Nanobody variants against a NIPSNAP domain-containing protein

The target, a NIPSNAP domain-containing protein from a Chloroflexota bacterium, or possibly one domain of it: MIWTLAAWAGWRSSQVEAAEGLNMVRHRMHVVAEMGKYREAMAWISEMNAASRKLGLPEATAWSPISGEFNYIILETEYEDLASFDASQNKFQSDPQAMAVFRRGIDWGSHSHWPKDEVLISAPTIA

The starting nanobody: QVQLQESGGGLVQPGGSLRLSCAASGTIYRLYRMGWYRQAPGKERELVASIFSGGAAVYAESVEGRFTISRDNVKNTLYLQMNSLKPEDTAMYYCRDNVYDSWGQGTQVTVSS

Here is the predicted structure of the unmutated complex.
Amino acid sequence: MIWTLAAWAGWRSSQVEAAEGLNMVRHRMHVVAEMGKYREAMAWISEMNAASRKLGLPEATAWSPISGEFNYIILETEYEDLASFDASQNKFQSDPQAMAVFRRGIDWGSHSHWPKDEVLISAPTIA
Amino acid sequence: QVQLQESGGGLVQPGGSLRLSCAASGTIYRLYRMGWYRQAPGKERELVASIFSGGAAVYAESVEGRFTISRDNVKNTLYLQMNSLKPEDTAMYYCRDNVYDSWGQGTQVTVSS
């Protein structure tokens, strides 16, 4: 159905139709902290992970480029399948305390960069 | 590929209200998170509000309590209800989808007496 959720507009997923529950899902969020706010951003990531842990949800791994932009952070969270991703997002978004933590991200976020989300599914590789 | 088209901008007096709409079309497998951004002349584009597919929303401090973001997942339409408008809200307003990284062409909001 991930595919069929897009079906009337033409289906272009790597899967035709309903995604099998066999594909791992990775949510990748790109954020940039305002100059001077990197420490606040890292503290926020810790609080986000604590909120996820309290809800029994997967925690994110933070990555920073070793070259290029300062204050750039990539957050990656893995899920067993798309259904698990959707359920986890709904649970997080329904929890007022978790959402209060998420909303504080605006306090340190760069106004010159926009958050970007990627929702990726695992692709078959040569066995 | 997602195409976004904003509408609903216009001229309004201080204290007035406007409702912006953003229609999404094209290949729309998942509009996970969408948002409204604005840019006043001579200023940087800034986030106004963001909303997840499940309805949870985030607002810039300058508009919280006055603006409400919402979405209709059946119609693939994003809305911004703007109340108690101030001259400082004058800007070009853009709809954006975070996953496809698509932007609309913008709709002008002008708040003046």

The site spans target helices (including Phe85, Asp86, Gln89, Gln93, Phe102 and Arg103), strands (including His27, Lys116 and Asp117) and a loop bearing Trp114 and Pro115. Numbering is sequential along each chain and follows no antibody scheme. All structures and effects on binding here are computed, with no experimental test. Each variant is built on the best design so far, the incumbent, and compared with it.

1. What does leucine do in place of Phe52, a CDR2 residue that rests against target Gln93 and Phe102? Prediction: The effect is negative, and the incumbent stays. The complex cannot be modeled with confidence, but leucine plausibly covers this patch less well than an aromatic ring.

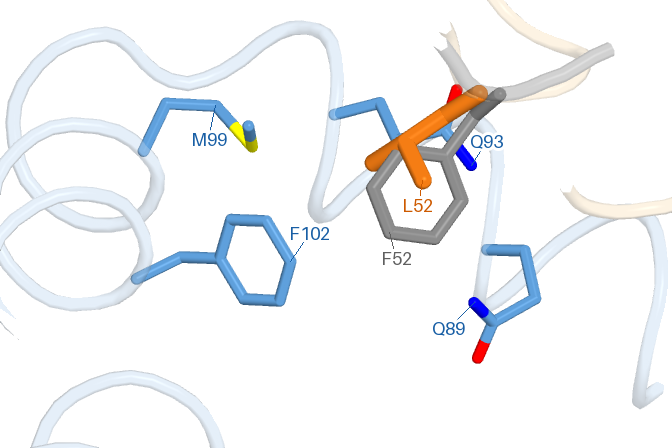
Leucine (orange) in place of Phe52 (gray), with target Gln89, Gln93, Met99 and Phe102 (blue). Dashes in these pictures mark polar contacts in a single prediction; the text counts only contacts that most of the models share.

2. Tyr29 in CDR1 grazes target Leu82, and the backbone of Ala57 in CDR2 hydrogen-bonds to target Arg103. What about aspartate in place of Tyr29 and serine in place of Ala57? Prediction: The calculation disfavors the pair, which is dropped. No reliable binding arrangement emerges, and neither swap can be blamed individually.

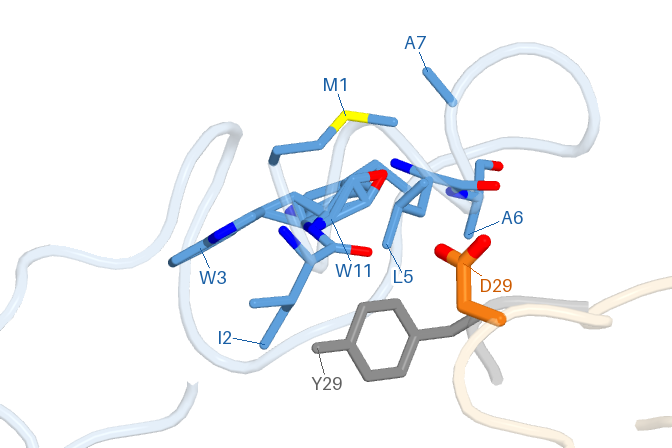
Aspartate in place of Tyr29, overlaid on the earlier pose, with target residues including Ile2, Trp3 and Leu5.

3. What follows from tryptophan in place of Ile28 and glycine in place of Arg96? Ile28 has no lasting target contact, while Arg96 in CDR3 lies against target Trp114 and hydrogen-bonds to the Pro115 backbone. Prediction: The swaps are damaging together and are discarded. The modeled pose is uncertain. Losing arginine's grip on the loop is a likely cost, though the bulky tryptophan may contribute.

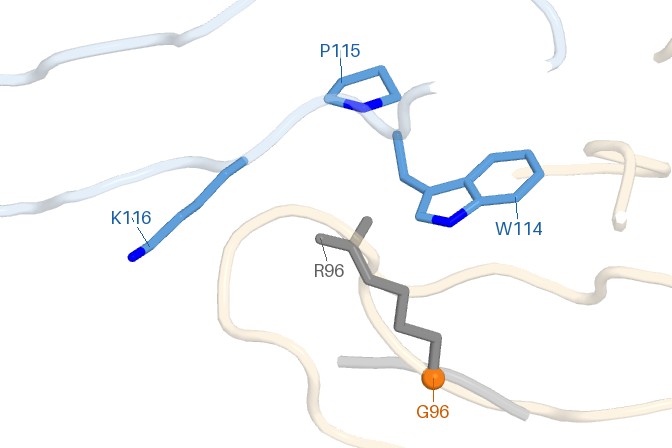
Glycine in place of Arg96, overlaid on the earlier pose, with target Trp114, Pro115 and Lys116.

4. Tyr29 brushes target Leu82, while Tyr32 nestles among target His27, Phe85, Gln89 and Asp117 and hydrogen-bonds to Gln89. How does the nanobody fare with serine in place of Tyr29 and phenylalanine in place of Tyr32? Prediction: The effect is negative, leaving the incumbent unchanged. There is no dependable pose. Phenylalanine lacks tyrosine's hydrogen-bonding hydroxyl and serine lacks its ring, so either could be responsible.

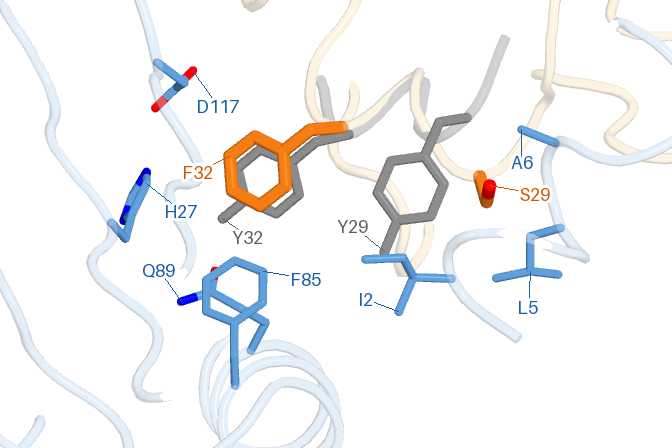
Serine and phenylalanine in place of Tyr29 and Tyr32, overlaid on the earlier pose, with target residues including His27, Phe85 and Gln89.

5. Asn98 in CDR3 hydrogen-bonds to the target's Pro115 backbone and both packs against and bonds to Asp117, including backbone to backbone. What does serine in place of Asn98 do? Prediction: The swap is advantageous and joins the incumbent. Serine gives up the Pro115 bond but keeps each interaction with Asp117. A smaller polar side chain may fit more easily beside the paired backbones.

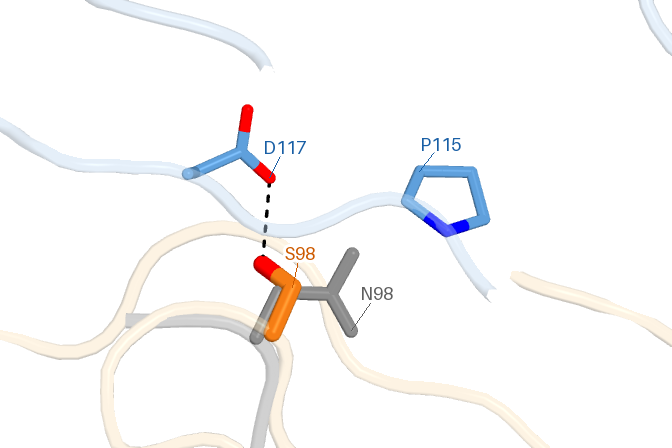
Serine in place of Asn98, with target Pro115 and Asp117.

6. What about lysine in place of Tyr32 and glutamine in place of Val58? Tyr32 occupies its niche by target Phe85 and Gln89, and Val58 touches target Phe102, Arg103 and Ile106. Prediction: The calculation strongly disfavors this variant, and it is set aside. No trustworthy pose results. Both swaps bring polar groups against partly hydrophobic surfaces, and either may be costly.

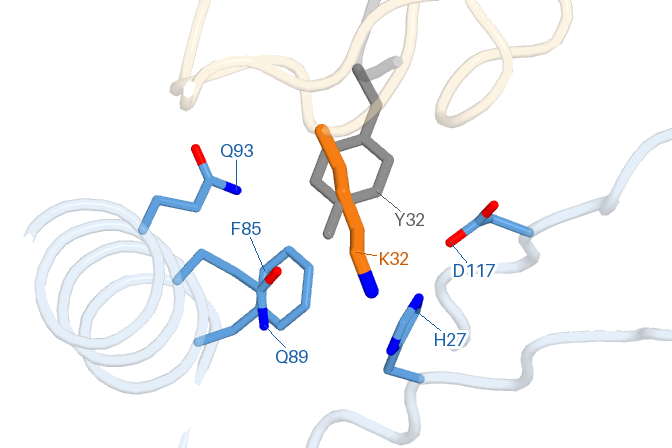
Lysine in place of Tyr32, with target His27, Phe85, Gln89, Gln93 and Asp117.

7. In CDR2, Ser53 makes no consistent target contact, while Ala56 sits against target Gln93 and Met99. What comes of arginine in place of Ser53 and glycine in place of Ala56? Prediction: The effect is strongly positive, and both swaps are kept. Arg53 finds no regular partner, while Gly56 trades packing for a backbone hydrogen bond to Gln93. Tyr32 also reaches target Val119, and Arg96 bonds to the target's Trp114 backbone. Glycine's flexibility may let the loop settle, but neither swap is tested alone.

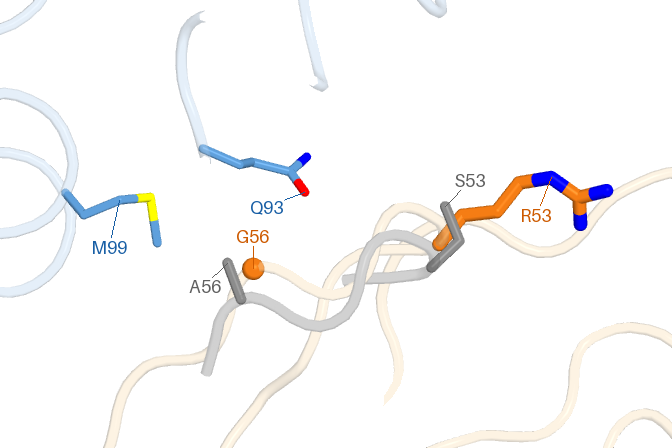
Arginine and glycine in place of Ser53 and Ala56, with target Gln93 and Met99.

8. Val99 in CDR3 only skims target Asp117. What changes with threonine in place of Val99? Prediction: The swap is tolerated, with about the same result, so the incumbent keeps valine. Threonine has a similar shape and the same faint contact, which probably leaves its hydroxyl little to do.

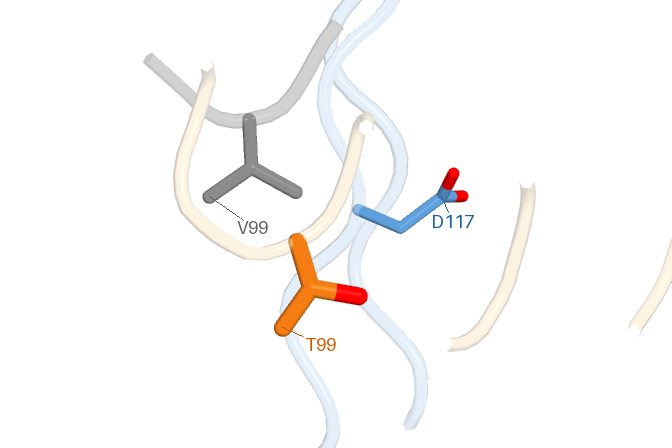
Threonine in place of Val99, with target Asp117.

9. What is the effect of proline in place of Gly54, which lightly touches target Asn90 and Gln93? Prediction: The swap is severely damaging and is dropped. The nanobody's placement becomes uncertain. Proline's rigid ring may prevent a CDR2 backbone shape that glycine allows.

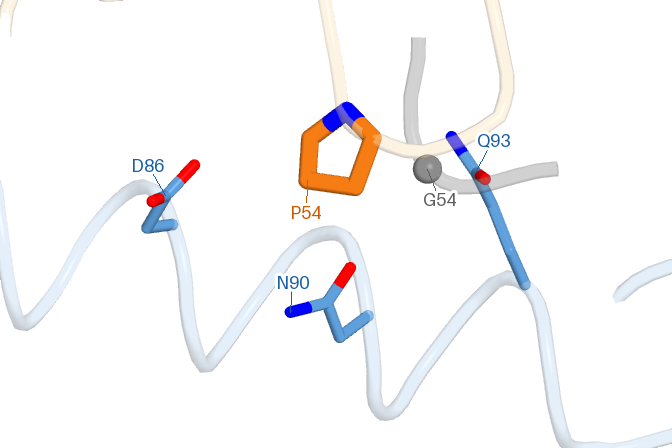
Proline in place of Gly54, with target Asp86, Asn90 and Gln93.

10. What of isoleucine in place of Gly54, at the same light contact with target Asn90 and Gln93? Prediction: The effect is strongly negative, so glycine remains. Again no convincing pose emerges. Both replacements add bulk and restrict the backbone, suggesting that this position needs glycine's small size, its flexibility or both.

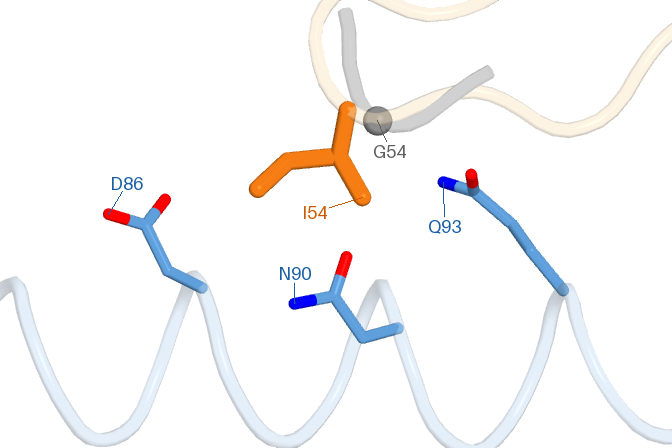
Isoleucine in place of Gly54, overlaid on the earlier pose, with target Asp86, Asn90 and Gln93.

11. Ile28 in CDR1 has no persistent contact with the target. What happens with valine in place of Ile28? Prediction: The calculation favors this variant, which becomes the incumbent. Valine makes no lasting contact either, but neighboring Tyr29 now rests on target Val16, while the nanobody's Glu64 loses a salt bridge to target Arg103. The benefit may be indirect, through a shift in CDR1.

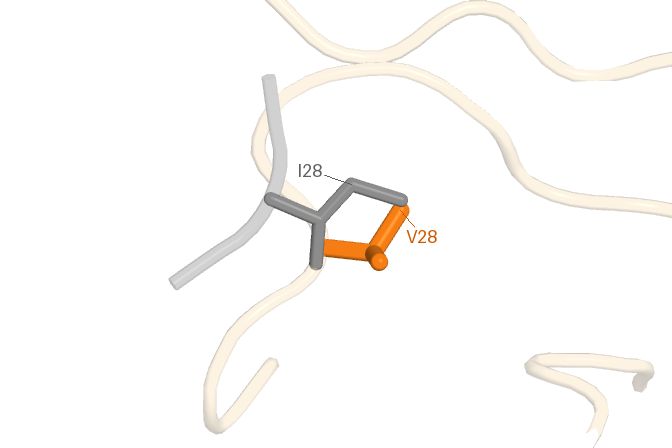
Valine in place of Ile28, with the old binder overlaid on the new pose and no target residue near enough to draw.

12. With Tyr29 lying against target Val16, what does phenylalanine in place of Tyr29 do? Prediction: The effect is negative, and tyrosine is retained. Phenylalanine does not hold a contact with the target. The hydroxyl is the only difference, so it may help position the ring.

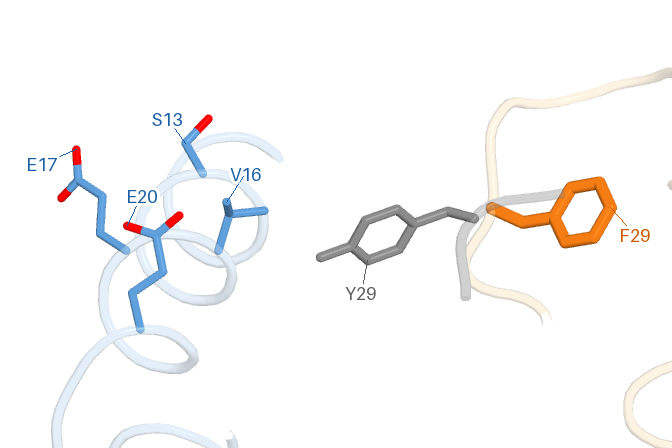
Phenylalanine in place of Tyr29, with target Ser13, Val16, Glu17 and Glu20.

13. Phe52 now presses against target Gln93, Met99 and Phe102. How does threonine fare in place of Phe52? Prediction: It is heavily disfavored, and the incumbent stands. The modeled arrangement is unreliable. Together with the leucine result, this suggests that the patch needs a broad aromatic side chain.

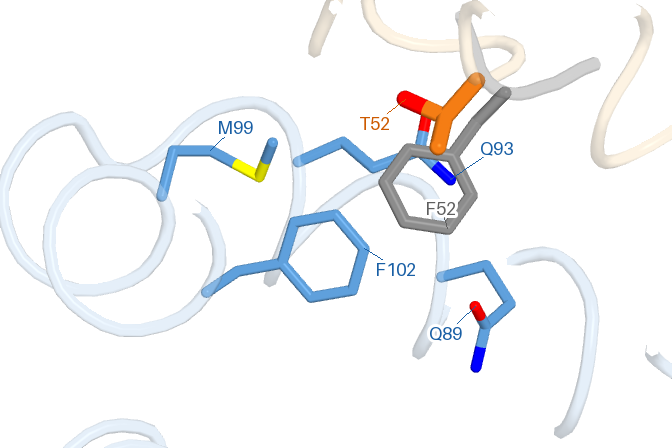
Threonine in place of Phe52, with target Gln89, Gln93, Met99 and Phe102.

14. What results from glycine in place of Tyr29, the residue resting on target Val16? Prediction: The swap is damaging and is left behind. Glycine makes no sustained target contact. Since phenylalanine also falls short, the whole tyrosine side chain appears to matter.

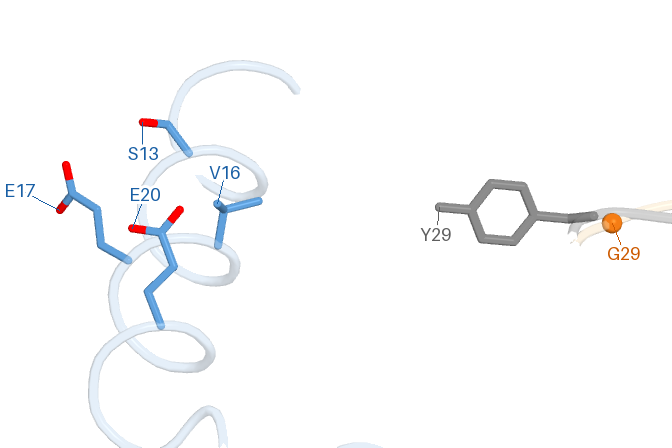
Glycine in place of Tyr29, with target Ser13, Val16, Glu17 and Glu20.

15. The backbone of Tyr59 hydrogen-bonds to target Arg103, and Asp101 in CDR3 lies against target Lys116. What about valine in place of Tyr59 and tyrosine in place of Asp101? Prediction: The effect is strongly negative, and neither swap is kept. Val59 only grazes target Arg103 and Ile106, while Tyr101 touches Lys116 and bonds to the target's Trp114 backbone. Arg96 loses its bond to that backbone, Arg33 leaves target Phe102, and Glu44 loses a hydrogen bond to target His111. These losses probably outweigh the new bond, though either swap could cause them.

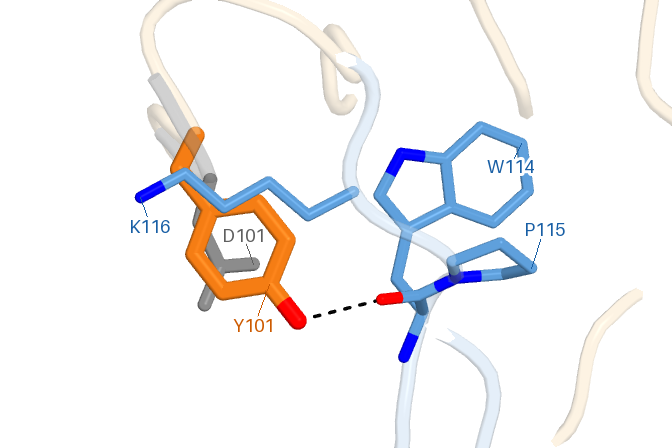
Tyrosine in place of Asp101, with target Trp114, Pro115 and Lys116.

16. What does tryptophan alone do in place of Asp101, beside target Lys116? Prediction: It is highly damaging, so aspartate stays. Tryptophan spreads over target Trp114, Pro115 and Lys116, Gly54 gains a backbone bond to target Gln93, and Val58 packs against target Ile106. Yet Arg33 again leaves target Phe102, and Glu44 parts from target His111. A large ring may tilt the nanobody, and it also removes a negative charge near lysine.

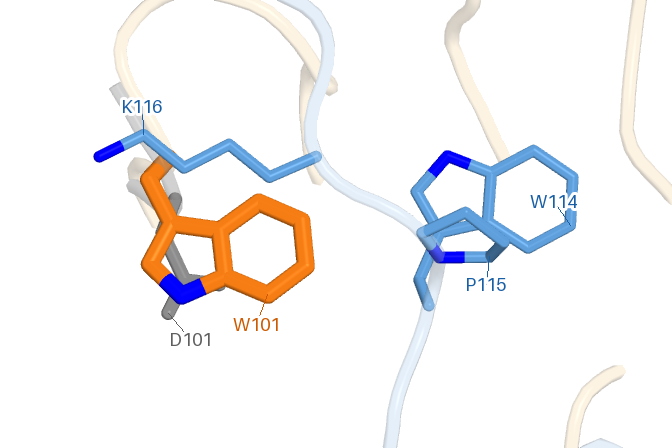
Tryptophan in place of Asp101, with target Trp114, Pro115 and Lys116.

The best design overall is variant 11, carrying Val28, Arg53, Gly56 and Ser98. The calculation strongly favors it over the start and models its interface with confidence.

Its sequence: QVQLQESGGGLVQPGGSLRLSCAASGTVYRLYRMGWYRQAPGKERELVASIFRGGGAVYAESVEGRFTISRDNVKNTLYLQMNSLKPEDTAMYYCRDSVYDSWGQGTQVTVSS

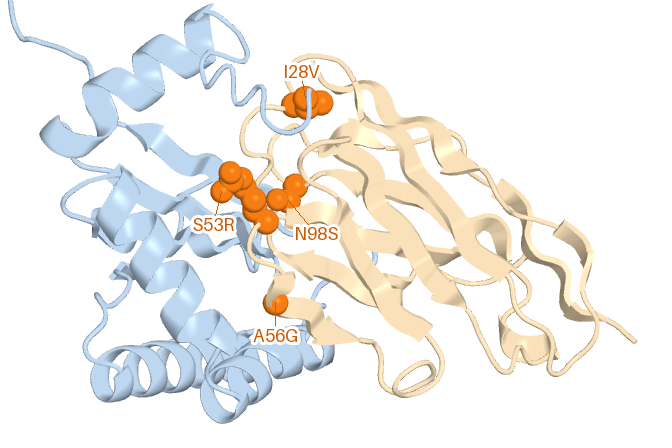
The final complex, with the target pale blue, the nanobody pale orange and the changed side chains as orange spheres.

What does this target want from a binder? Along its helices, the predictions favor aromatic side chains: Phe52 against target Gln93, Met99 and Phe102, and Tyr29 against target Val16. Tyr32 fills the niche by target Phe85 and Gln89, though it is only ever changed alongside another residue. Binder Arg30 and Arg33 form salt bridges with target Asp86 and Asp117, while Val58 and the Tyr59 backbone meet target Arg103.

Along the target's loop and strand, the predictions favor small, polar Ser98 against Asp117 and acidic Asp101 beside Lys116. Binder Arg96 bonds to the loop's backbone and joins Tyr37, Arg45 and Trp103 around target Trp114. Away from the main packing contacts, the predictions favor valine at binder position 28, glycine at 54, and Arg53 with Gly56 as a pair.

They disfavor shrinking Phe52, replacing Tyr29, stiffening or enlarging Gly54, and putting a large ring at binder position 101, even when that ring adds contacts.